Researcher: The target is a bacterial hydrogenase nickel incorporation protein, possibly just one domain of it: MHEASLMDSLMFAINQSARAHGAKRVKWVRVRIGAHCHLSAAHLQHHYDEAAAGTVAEGAQLEIIQDDNETSPHADIVVLDSLEIETD

The starting binder is a nanobody, numbered sequentially rather than by an antibody scheme: EVQLVESGGGLVQAGGSLRLSCVASGIIVEDAILAWYRQPPGNERDWVATISRVLISYADSVKGRFTVSRDNAKNTLYLQMNSLEPEDTATYYCWDYKFDIWGQGTLVTVSS

Backbone model:
Amino acid sequence: MHEASLMDSLMFAINQSARAHGAKRVKWVRVRIGAHCHLSAAHLQHHYDEAAAGTVAEGAQLEIIQDDNETSPHADIVVLDSLEIETD
Amino acid sequence: EVQLVESGGGLVQAGGSLRLSCVASGIIVEDAILAWYRQPPGNERDWVATISRVLISYADSVKGRFTVSRDNAKNTLYLQMNSLEPEDTATYYCWDYKFDIWGQGTLVTVSS
């Protein structure tokens, strides 16, 4: 797993979703980790905290779902499932 | 030189389906961070979906109706659009994050 590429694409996707809703801040983010990603929740959380600092996603709660379906077409990737925003 | 070429747009009735293609050259689609955007008539470009080697994400307005995918052998990105609504009428673009390159766009018109 290329963690830097994951954080780039995750932060880009979060920012685009927040912009689409007119958000000033992201409160909560749900990601789903595919069965074959070989990525621990603790490791993802740590990299997320670093990547989100100074962005609209700073301080957002990160909900991580480990998907154990090895035959899923999404088994090799992380899915940005949903997020909750604050508007001003 | 990086180039993205969209195709597959057209006129479709509400409730219908359409698949858009974005053929890439100069980048490897499997390794790229790519996105679909759309620009409704008279409006700004809106983000639709993102795909990378390790992540997929959709705008709430299309979630459950649109599916992004890729064919690495053809170096092509797809957008499968189902349950189309008149509000989906727009010019659809693919976009590459690394080089900030856009395709020329393909027009989708959804009639009621």

Which site are we looking at?

Modeller: It spans the target's helical residues from S5 to H21, a strand from V78 to S82, and loop residues H74 and I77. Every structure and outcome here comes from prediction, not from an assay. Each mutant is built on and compared with the incumbent, the best design so far. That is initially the starting nanobody, which has no reliable pose.

Researcher: What does F99N in CDR3 do?

Modeller: It scores level with the incumbent and is not kept. Trading an aromatic ring for a polar amide leaves the pose just as uncertain.

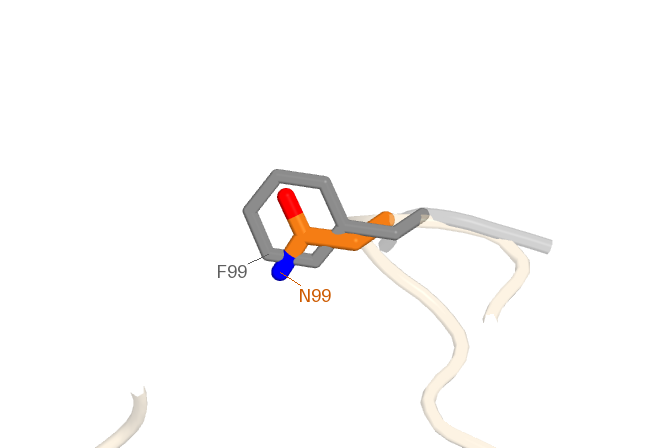
F99N, with no target residue near enough to draw; close-ups show old side chains gray, new ones orange and target residues blue. Only one of the repeated predictions is pictured each time, with dashes for its possible hydrogen bonds; the discussion ignores those that don't recur across predictions.

Researcher: And A35N+L55M, in CDR1 and CDR2?

Modeller: The pair ties with the incumbent, which stays. A pose does emerge, with N35 against target F12 and the flexible, nonpolar M55 against target L6, S9, L10 and A13, but these contacts bring no advantage.

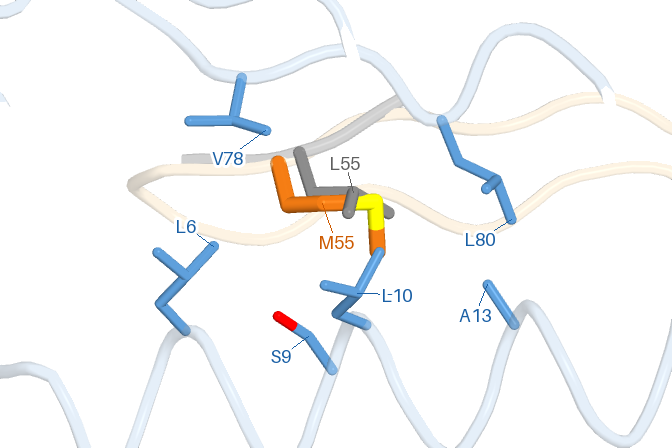
L55M with target L6, S9, L10, A13, V78 and L80.

Researcher: What about V54L+S57L, both in CDR2?

Modeller: That scores below the incumbent. Both side chains grow, but without a dependable pose, contacts cannot explain the drop.

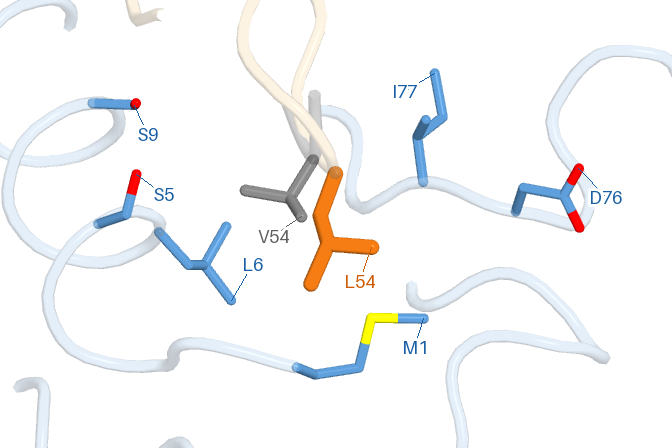
V54L with target residues including S5, L6, S9 and I77.

Researcher: How does L55T+I56F fare?

Modeller: It falls below the incumbent. Position 55 becomes smaller and more polar while 56 gains a ring. The placement remains unsettled, and neither mutation can be singled out.

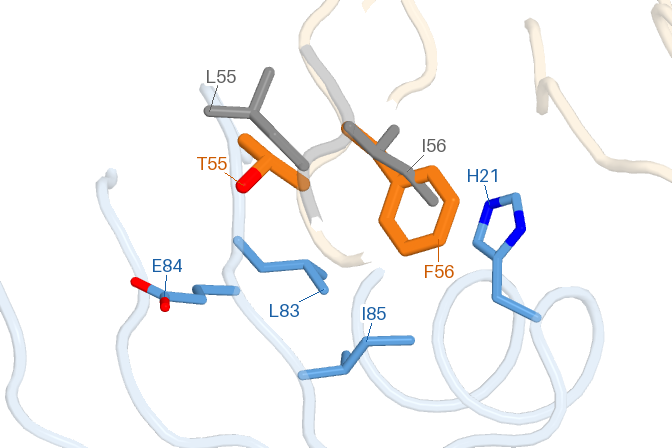
L55T+I56F with target H21, L83, E84 and I85, the old binder overlaid on the new pose.

Researcher: And T50L+Y97I?

Modeller: This mutant scores below the incumbent. CDR2 and CDR3 each lose a hydroxyl in favor of an aliphatic side chain, with no trustworthy interface to interpret.

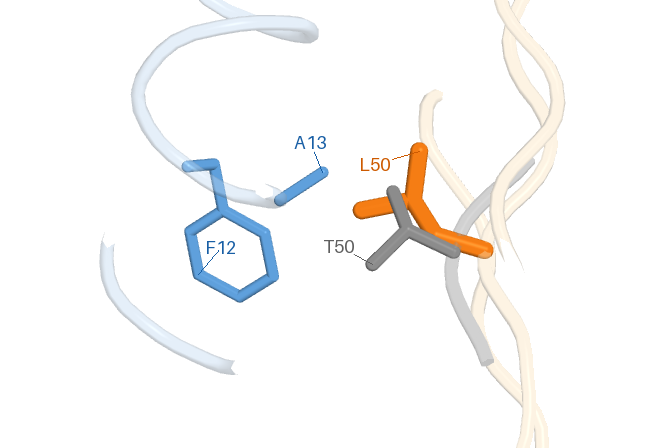
T50L with target F12 and A13.

Researcher: What happens with I56N+S57L?

Modeller: It comes in below the incumbent, still without a clear pose. Both mutants carrying L57 have dropped, though each had another mutation.

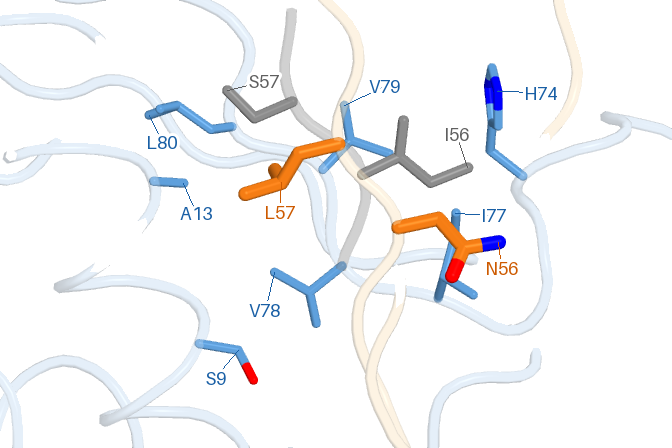
I56N+S57L with target S9, A13, H74 and I77 through L80.

Researcher: What about S57A alone?

Modeller: It scores far above the incumbent and replaces it. The nanobody now has a defined pose, with A57 resting on target L80. Only a hydroxyl is removed, so I infer that this spot suits a small nonpolar group, which avoids burying a polar one against leucine.

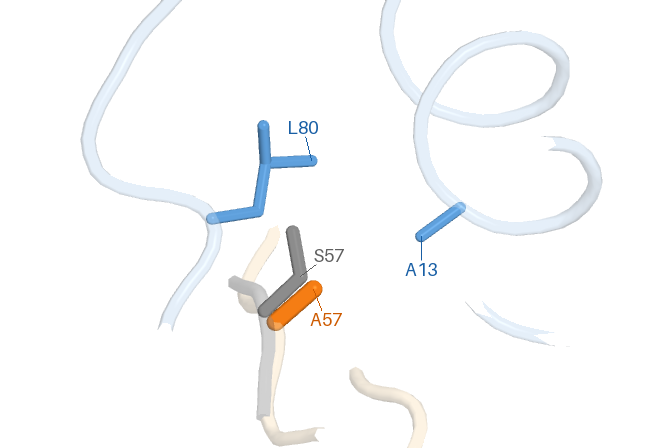
S57A with target A13 and L80.

Researcher: How does R53Q+Y97V do on that background?

Modeller: It scores below the incumbent. Q53 merely grazes target H2 and I77, as the arginine did, and V97 still meets target F12. Valine offers less surface than tyrosine, but the lost charge at 53 could also matter.

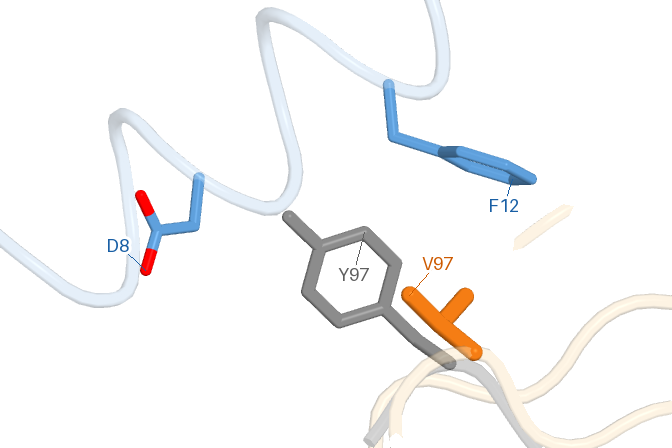
Y97V with target D8 and F12.

Researcher: And L55V?

Modeller: That lands below the incumbent. L55 reached target L6, S9, L10 and V78, whereas V55 keeps only S9 and L10. Binder W47 also loses target A13, and binder V54 loses target M1. Valine is probably too short to bridge helix and strand.

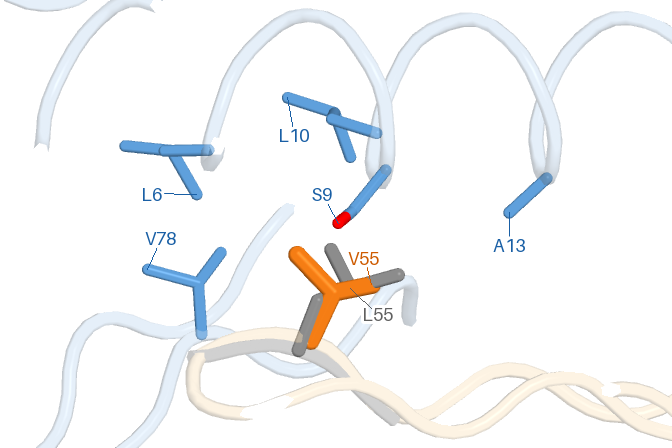
L55V with target L6, S9, L10, A13 and V78.

Researcher: What does I33Q+L55F do?

Modeller: It scores above the incumbent and takes its place. F55 keeps all of leucine's partners and adds target A13 and L80. In CDR1, I33 lay against target D8 and S9; Q33 leaves D8 but hydrogen-bonds to S9. Binder V54 loses target M1. A ring plausibly fills the largely hydrophobic space between helix and strand more fully, though the two mutations cannot be credited separately.

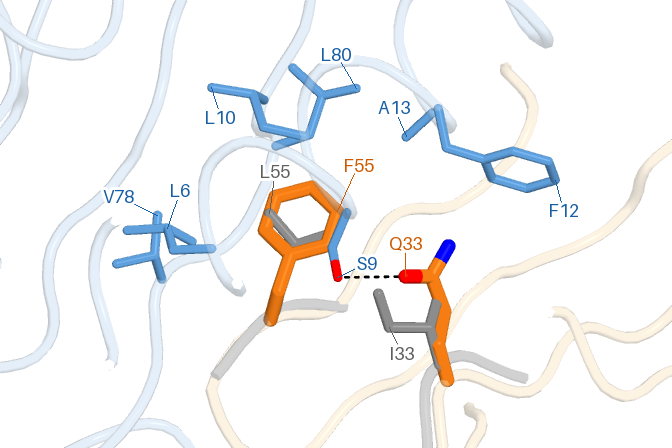
I33Q+L55F with target residues including L6, S9, L10, A13, V78 and L80.

Researcher: And S52T+A57V, both in CDR2?

Modeller: The pair scores far below the incumbent. S52 hydrogen-bonded to target S9 and A57 touched target L80, but now the pose itself becomes unreliable. Both replacements branch next to the backbone, so either might crowd a close fit.

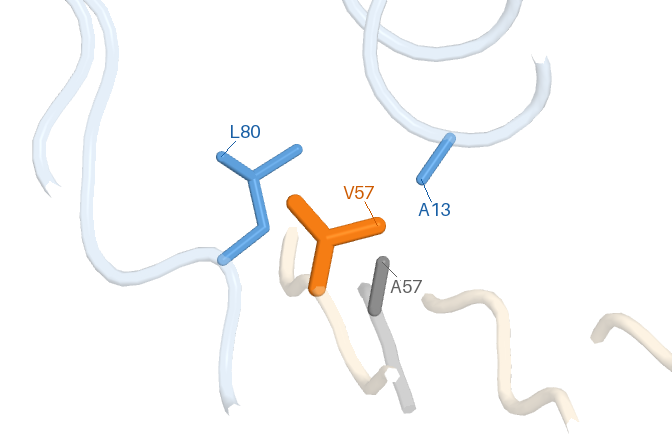
A57V with target A13 and L80.

Researcher: How about I28T+V54L?

Modeller: This one rises above the incumbent and is carried forward. Position 28 in CDR1 has no lasting target contact either way. L54 keeps the backbone hydrogen bond to target V78 but loses valine's contact with target L6, so the contacts do not explain the gain. V54L dropped earlier, but alongside S57L and on a different background.

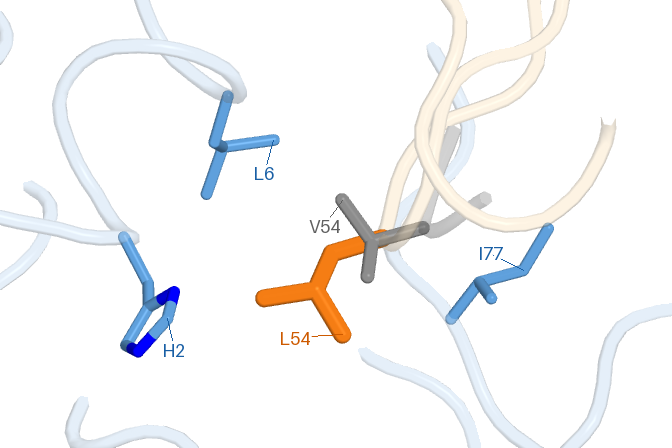
V54L with target H2, L6 and I77.

Researcher: What does I56F do by itself?

Modeller: It scores far below the incumbent. Like isoleucine, F56 touches target H74 and I77 and makes backbone hydrogen bonds with target V78 and L80. It even adds target V79, so lost contacts are not the explanation. Perhaps isoleucine's shape better suits this strand-like pairing.

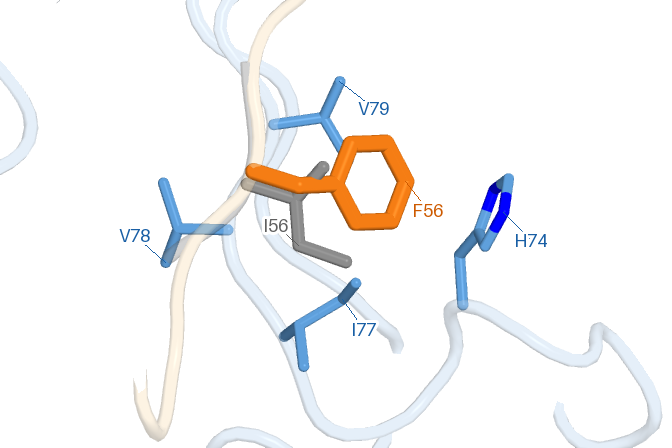
I56F with target H74, I77, V78 and V79.

Researcher: And S52N+Y97G?

Modeller: That mutant sits below the incumbent. N52 keeps the hydrogen bond to target S9 and adds one to the backbone of target S5, while G97 gives up tyrosine's contact with target F12. Losing the ring and loosening CDR3 may outweigh the new bond, but neither mutation is isolated.

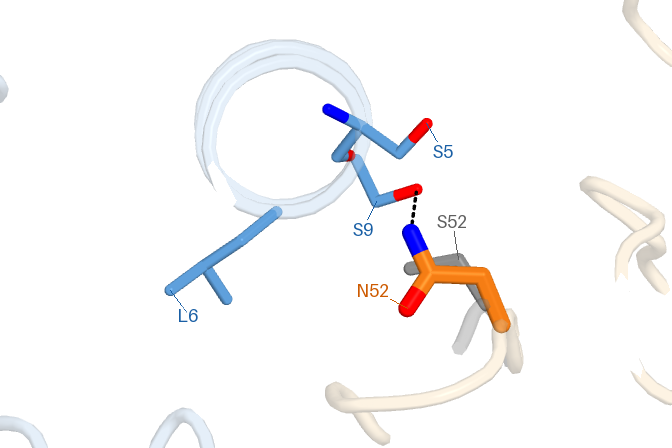
S52N with target S5, L6 and S9.

Researcher: What does F99N do in this setting?

Modeller: It scores about even with the incumbent and is not adopted. Neither side chain at 99 holds a target contact. Elsewhere, binder Q33 trades packing on target S9 for a hydrogen bond to the target's S5 backbone, binder Y37 meets target F12, and binder K98 forms a salt bridge with target D8, all without net benefit.

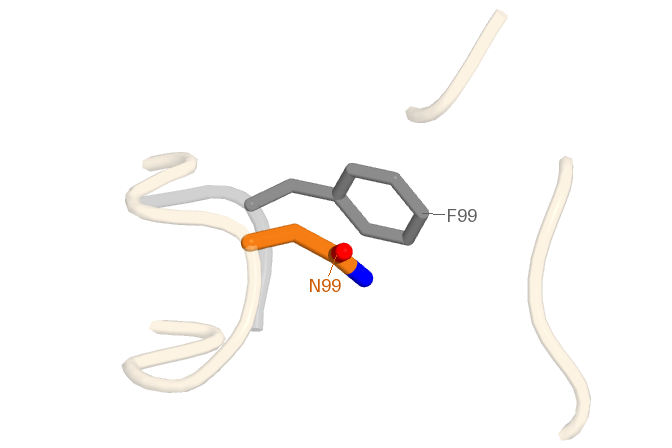
F99N, with no target residue close enough to show.

Researcher: And Q33F+F99N?

Modeller: The result is level with the incumbent, which remains. Q33 touched target S9, and F33 covers D8 and F12 as well, but binder T50 loses target F12. N99 makes no steady contact. The ring may simply redistribute packing along the helix.

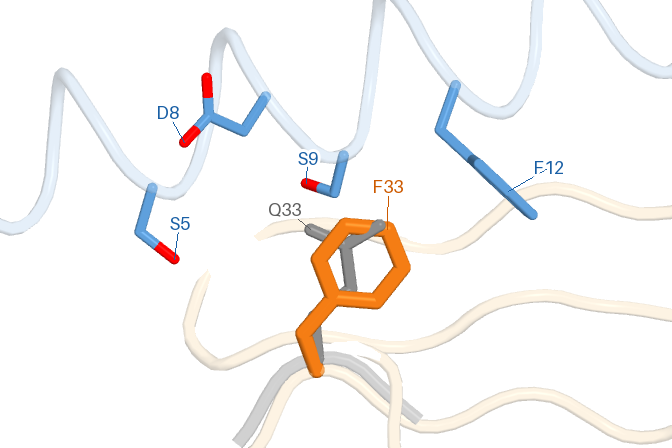
Q33F with target S5, D8, S9 and F12.

Researcher: Which design is best overall?

Modeller: The one carrying I28T+I33Q+V54L+L55F+S57A, which scores far above the start and has a confidently predicted interface: EVQLVESGGGLVQAGGSLRLSCVASGITVEDAQLAWYRQPPGNERDWVATISRLFIAYADSVKGRFTVSRDNAKNTLYLQMNSLEPEDTATYYCWDYKFDIWGQGTLVTVSS

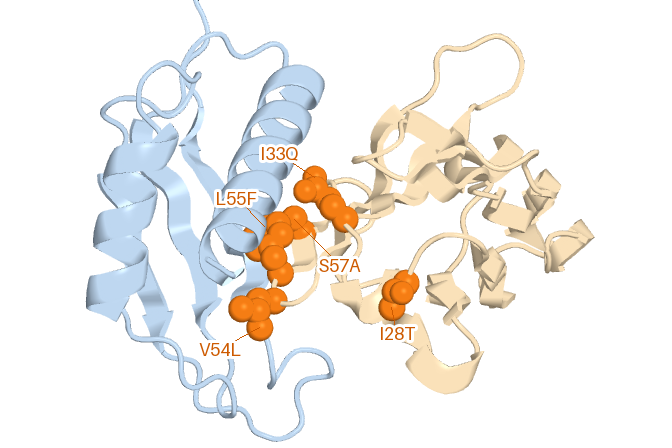
The final complex, target pale blue and binder pale orange, with side chains that differ from the start as orange spheres.

Researcher: So what does this target want from a binder?

Modeller: The predictions favor a CDR2 that lies along the target's strand, with the backbone of L54 bonding to target V78 and that of I56 to target V78 and L80. They favor alanine at 57 against target L80, isoleucine at 56 against target H74 and I77, and a long or aromatic nonpolar side chain at 55 bridging helix and strand.

On the helix, the preferred design has a small hydrogen-bonding S52 and the tolerant position 33 at target S9, with T50, W95 and Y97 around target F12. Framework W47 covers target A13, Q16 and S17. Binder Y58, D60 and K63 hydrogen-bond to target H74, H21 and the D81 backbone respectively, although these four positions and W95 were never varied.

The predictions disfavor serine at 57, valine at 55 and phenylalanine at 56. Bulk at 57, replacing S52 and removing the ring at 97 also look risky, though that evidence comes only from paired mutations. Extra contacts alone do not guarantee stronger predicted binding.